Design review of a nanobody against a Peptoniphilaceae anti-sigma factor

The starting design was a 120-residue nanobody that sat against a largely helical face of an anti-sigma factor from Peptoniphilaceae, using all three CDR loops and part of its framework. All structures and binding effects described here were predicted by computer, not measured. Residues are numbered sequentially along each chain, not by an antibody scheme.

Target: MEKISLKIPANAKYFSSVRLFLSGILTGMNFDIEKIEDLKMALSECLNVALKLECEEIIEIEFAISGNQIKIKIGNICEKETDFSEEISLPLKIVECLVDKCEMEDENLIITAEV

Starting design: QVQLVESGGALVQPGGSLRLSCAASGFTNNTDVMSWYRQAPGKEREWVAAILLRKDKTSYEDSVKGRFTISRDDARNTVYLQMNSLKPEDTAVYYCARRSWDDYGPETYWGQGTQVTVSS

The binder's Val33, Tyr37, Trp47 and Leu52 covered a hydrophobic stretch around target Leu90, Ile94 and Leu98, while its Thr31 touched target Met41. In CDR2, Arg54 and Lys55 formed salt bridges with target Asp38, and Lys57 reached target Cys97. In CDR3, Arg99, Trp101 and Pro106 gathered around target Glu45, and the backbone of Asp103 hydrogen-bonded to target Arg19.

The first mutant, with histidine in place of Arg54 in CDR2, left computed binding about the same. Arginine had made a salt bridge with target Asp38 and a hydrogen bond to the backbone of Glu34. Histidine instead hydrogen-bonded to Asp38 and rested against Met41, apparently an even trade. The starting design remained the running best.

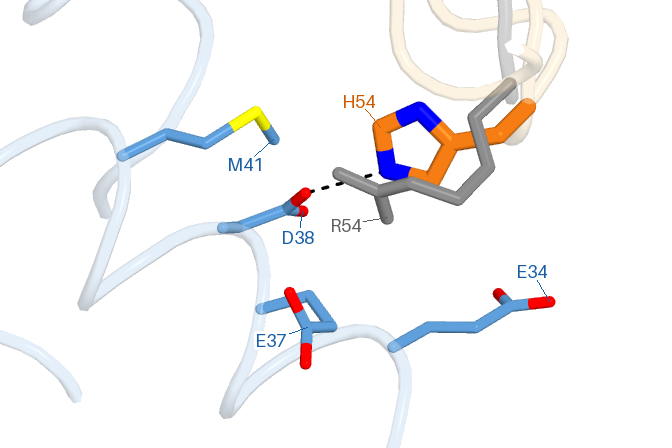
Histidine in place of binder Arg54, with the old side chain in gray, the new one in orange, and target Glu34, Glu37, Asp38 and Met41 in blue. Only one of the repeated predictions is pictured each time, with dashes for its possible hydrogen bonds; the description keeps to bonds found in a majority of the models.

Aspartate in place of Tyr104 in CDR3 was predicted to make little difference to binding. The tyrosine had only grazed target Arg19, so there was little to lose. Although opposite in charge to that arginine, the aspartate found no lasting partner, and it was not kept.

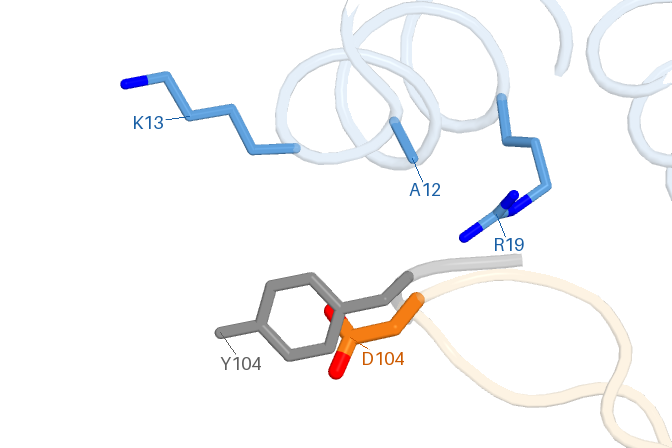
Aspartate in place of binder Tyr104, with target Ala12, Lys13 and Arg19.

The mutant with asparagine in place of Ser35 in CDR1 was expected to be a weaker binder and was dropped. Serine had just brushed target Leu90, and with asparagine the nanobody could not be placed reliably on the target. A larger polar side chain may have fitted poorly beside that leucine, though there was no dependable structure to confirm this.

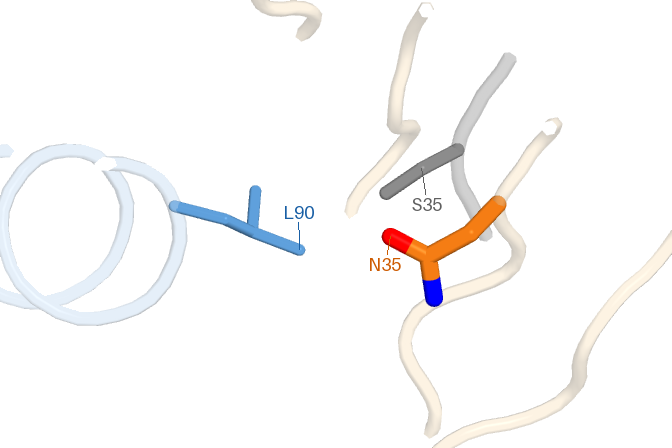
Asparagine in place of binder Ser35, with target Leu90.

With phenylalanine in place of Thr31 in CDR1, computed binding held level. Threonine had leaned on target Met41, and the ring kept that contact while also reaching Glu37. Laying a hydrophobic ring against a charged residue probably offered little, and threonine stayed.

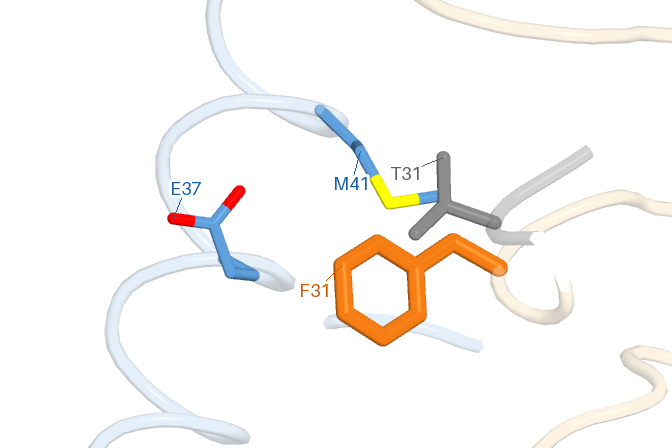
Phenylalanine in place of binder Thr31, with target Glu37 and Met41.

Asparagine in place of Lys55 in CDR2 was predicted neither to improve nor to impair binding. The shorter, neutral side chain gave up the salt bridge with target Asp38 without forming a stable contact of its own, and binder Lys57 stopped packing against target Cys97. The bridge seemed dispensable, perhaps because water competes well for exposed charges. The running best kept its lysine.

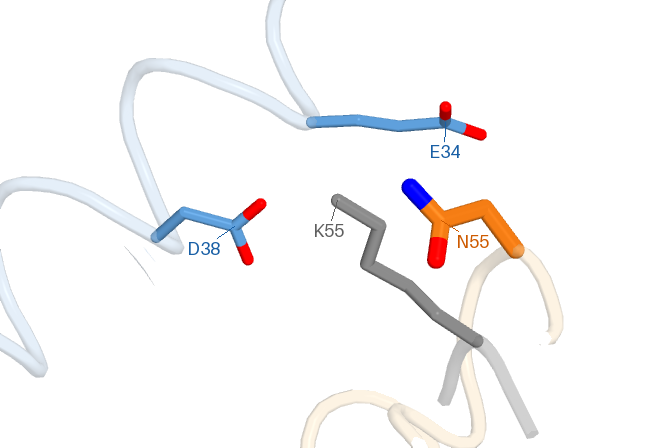
Asparagine in place of binder Lys55, with target Glu34 and Asp38.

Proline in place of Arg54 sent computed binding down and was rejected. Where arginine had engaged target Glu34 and Asp38, this mutant gave no trustworthy arrangement of the complex. Since histidine had been tolerated, the likelier cause was proline itself, which restricts the backbone, lacks an amide hydrogen and may have distorted CDR2.

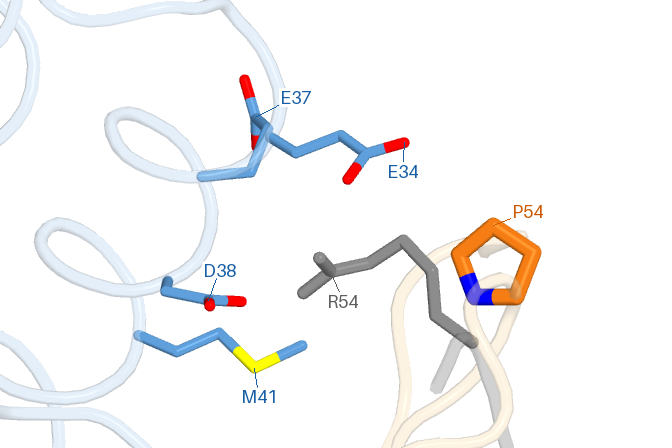
Proline in place of binder Arg54, with target Glu34, Glu37, Asp38 and Met41.

The mutant with alanine in place of Lys57 in CDR2 was expected to bind about as well as the running best. Lysine had lain against target Cys97 and hydrogen-bonded to its backbone, whereas alanine made no consistent contact. Those interactions appeared to contribute little, and the mutation was set aside.

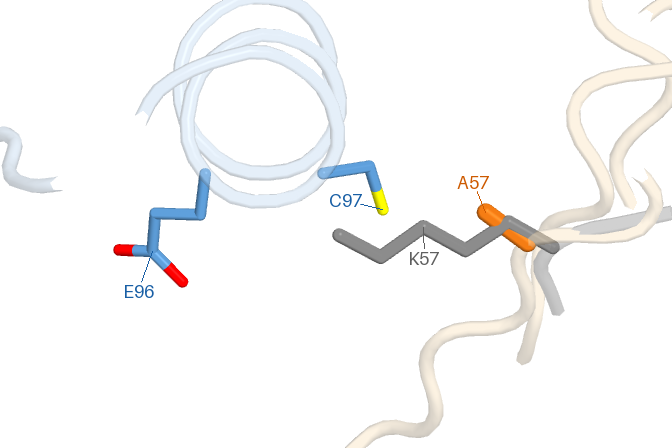
Alanine in place of binder Lys57, with target Glu96 and Cys97.

Valine in place of Ser100 in CDR3 was predicted to improve binding, and this mutant became the running best. Neither residue held a contact with the target, so the effect appeared indirect. Elsewhere, binder Lys55 gained a salt bridge with target Glu34 and packed against Asp38. The branched valine may have steadied CDR3 and adjusted how the nanobody sat, but the contacts alone did not establish a cause.

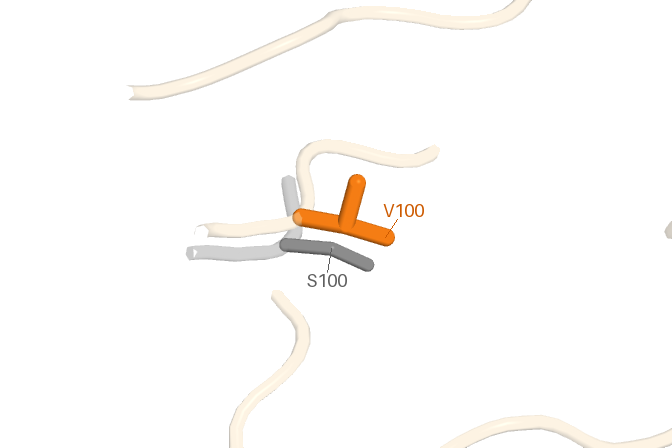
Valine in place of binder Ser100, with no target residue near enough to be drawn.

On this new background, lysine in place of Arg54 left computed binding essentially unchanged. The positive charge was conserved, and so was the salt bridge with target Asp38. Binder Lys55 lost its packing against Asp38, and binder Lys57 its hydrogen bond to the backbone of target Cys97, at no evident cost. Arginine was retained.

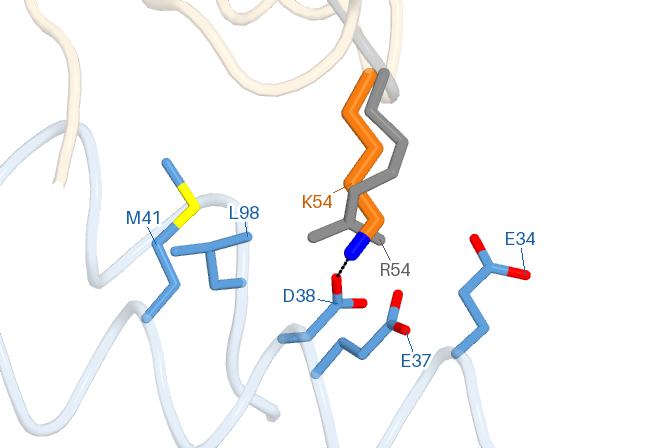
Lysine in place of binder Arg54, with target Glu34, Glu37, Asp38, Met41 and Leu98.

With valine in place of Arg99 in CDR3, the nanobody was expected to be a far weaker binder. Arginine had formed a salt bridge with target Glu45, and without it no reliable binding position emerged. A short, uncharged valine could replace neither its reach nor its charge. This suggested that the pairing with Glu45 anchored the interface, although a change in loop shape could also have contributed. Arg99 stayed.

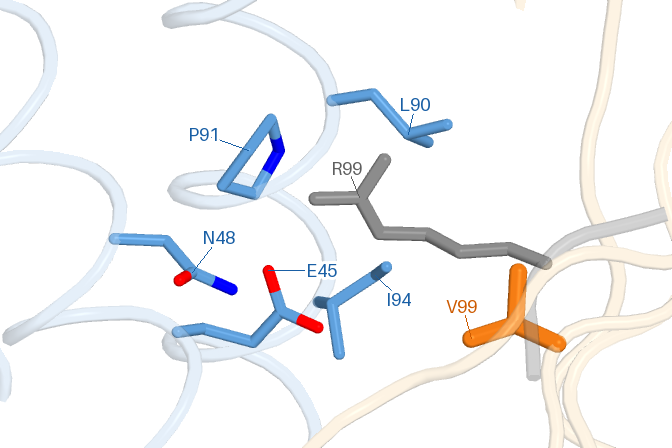
Valine in place of binder Arg99, with target Glu45, Asn48, Leu90, Pro91 and Ile94.

Tyrosine in place of Trp101 in CDR3 sent computed binding sharply up, and it joined Val100 in the running best. Tryptophan had packed against target Met41, Ser44 and Glu45 and hydrogen-bonded to Glu45. Tyrosine kept all of this except the Ser44 contact, and binder Leu52 now also touched target Cys97. Such similar contacts did not fully explain so large a gain. The smaller ring may have let the surfaces settle closer, with its hydroxyl better placed for the glutamate than the indole nitrogen had been.

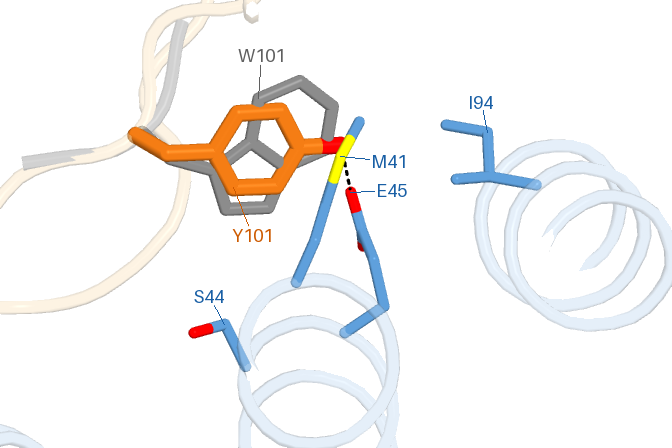
Tyrosine in place of binder Trp101, with target Met41, Ser44, Glu45 and Ile94.

Arginine in place of Tyr101 was predicted to impair binding, so tyrosine was kept. Despite a charge that might have suited target Glu45, arginine formed no persistent contact, forfeiting the hydrogen bond and the packing against Met41 and Glu45. Binder Asp32 and Leu52 picked up contacts with target Met41, but Leu52 let go of target Ile94 and Cys97. The site seemed to favor an aromatic ring that could donate a hydrogen bond, as both tyrosine and tryptophan could.

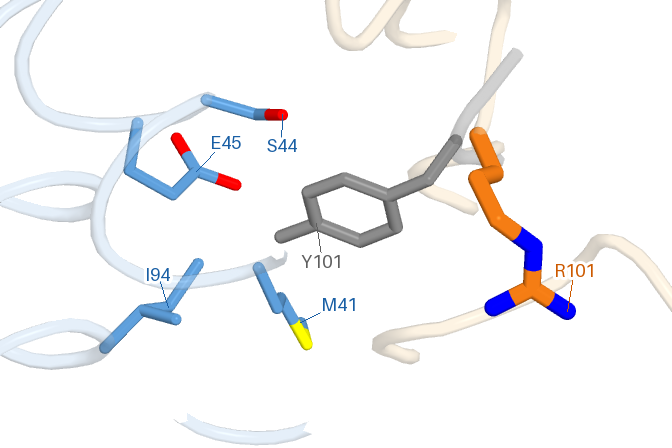
Arginine in place of binder Tyr101, with target Met41, Ser44, Glu45 and Ile94.

With glycine in place of Asp102 in CDR3, the mutant was expected to be a stronger binder, and it became the running best. Both residues hydrogen-bonded to target Arg19 through the binder's backbone, so that contact did not account for the gain. Removing a negative charge from a loop that faced a rather acidic target surface may have helped.

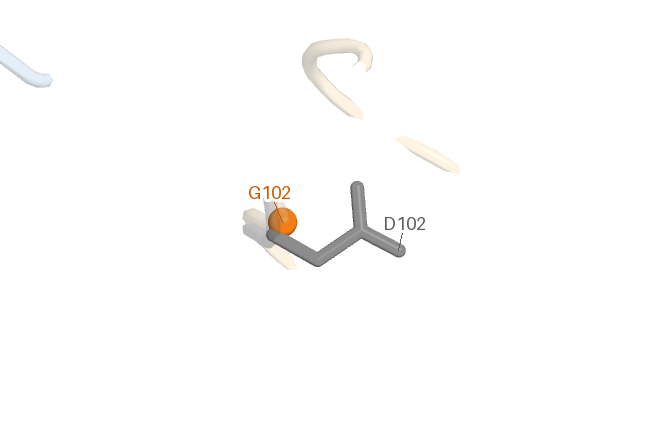
Glycine in place of binder Asp102, with no target residue close enough to be drawn.

Tryptophan in place of Gly102 produced no clear change in predicted binding and was not adopted. The backbone hydrogen bond to target Arg19 gave way to a glancing touch. That the largest side chain did as well as the smallest argued against size or flexibility as glycine's advantage, and fitted the idea that losing the aspartate was what mattered.

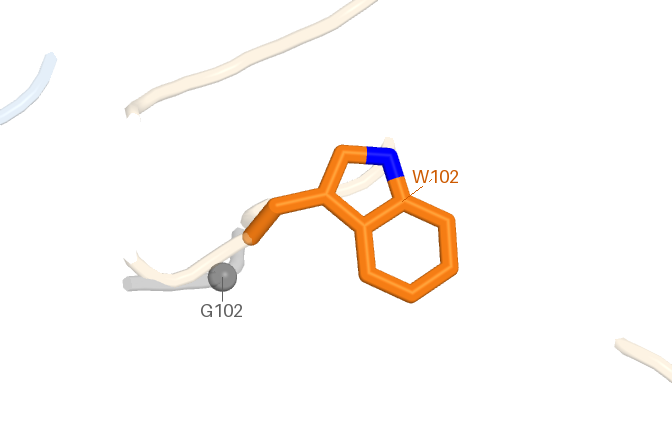
Tryptophan in place of binder Gly102, with no target residue near enough to be shown.

With aspartate in place of Arg54, computed binding stayed about where it was. In the running best, arginine lay against target Glu37 and formed a salt bridge with Asp38, while aspartate made no sustained contact. Even reversing the charge beside this acidic patch was tolerated, which suggested that the bridge added little and that proline had acted through the backbone. Arginine remained.

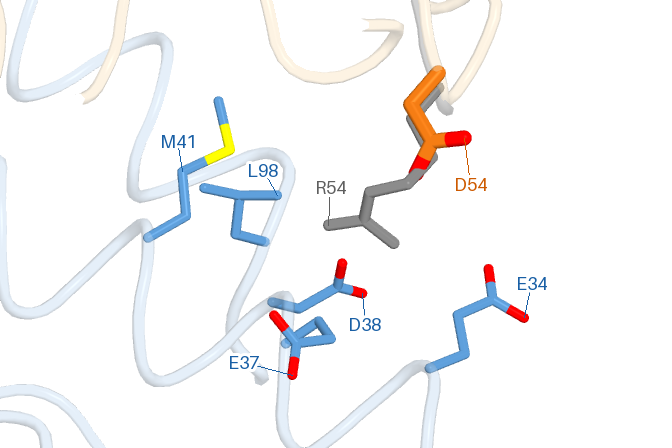
Aspartate in place of binder Arg54, with target Glu34, Glu37, Asp38, Met41 and Leu98.

Alanine in place of Lys57, now tried alongside the three retained CDR3 mutations, was predicted to leave binding much the same. This time alanine still touched target Cys97, and only the hydrogen bond to its backbone was lost. That bond thus appeared optional on both backgrounds, and the running best did not change.

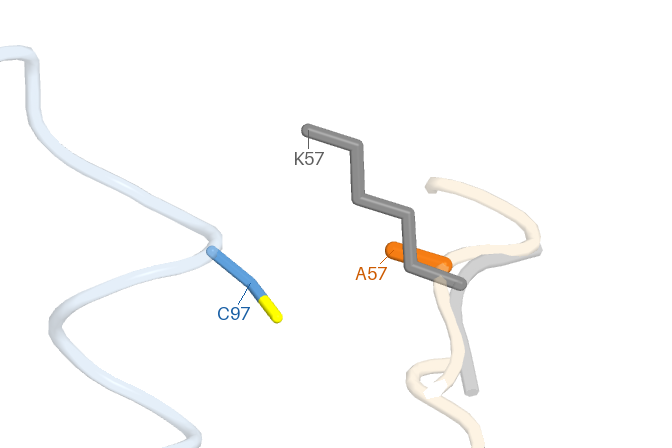
Alanine in place of binder Lys57, with target Cys97.

The mutant with tryptophan in place of Tyr104 was expected to be neither a stronger nor a weaker binder. By this stage the tyrosine rested against target Ala12 and Lys13, and tryptophan covered the same residues. The larger ring found no new partner, and tyrosine was kept.

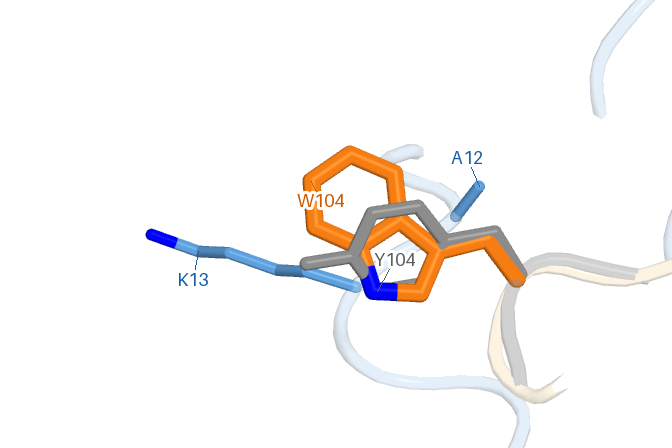
Tryptophan in place of binder Tyr104, with target Ala12 and Lys13.

The best design overall carried valine in place of Ser100, tyrosine in place of Trp101 and glycine in place of Asp102. It was expected to be a far stronger binder than the starting design, and its interface was modelled with confidence.

Final design: QVQLVESGGALVQPGGSLRLSCAASGFTNNTDVMSWYRQAPGKEREWVAAILLRKDKTSYEDSVKGRFTISRDDARNTVYLQMNSLKPEDTAVYYCARRVYGDYGPETYWGQGTQVTVSS

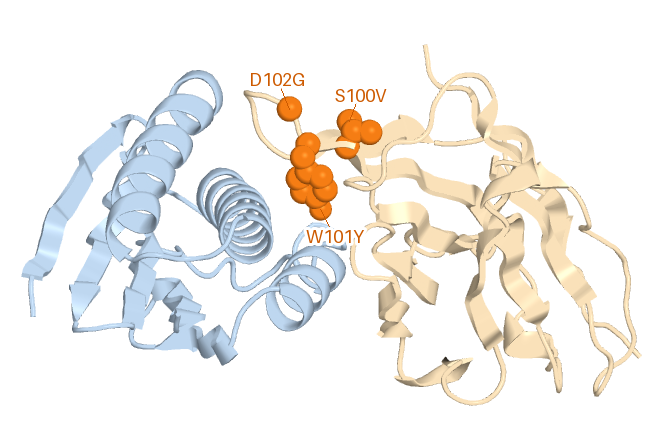
The whole final complex, with the target in pale blue, the binder in pale orange and the side chains that differ from the start as orange spheres.

Against this target, the predictions favored a CDR3 built around target Glu45 and Met41. On the binder, that meant arginine at position 99 for the salt bridge and a hydrogen-bonding aromatic at 101, with tyrosine well ahead of tryptophan. Valine was preferred to serine at 100, and an uncharged residue suited 102, where glycine and tryptophan fared alike. Binder Val33, Tyr37, Trp47 and Leu52 covered the target helix from Leu90 to Leu98, and binder Pro106 lay against target Ser44, Glu45 and Asn48, but none of these binder residues was varied, so their importance remained untested.

The predictions left room at binder positions 31, 54, 55, 57 and 104, where single mutations could add or remove contacts, even salt bridges, with little effect. They disfavored proline at 54, asparagine at 35, arginine at 101 and aspartate at 102, and they weighed heavily against giving up Arg99 for a short hydrophobic side chain.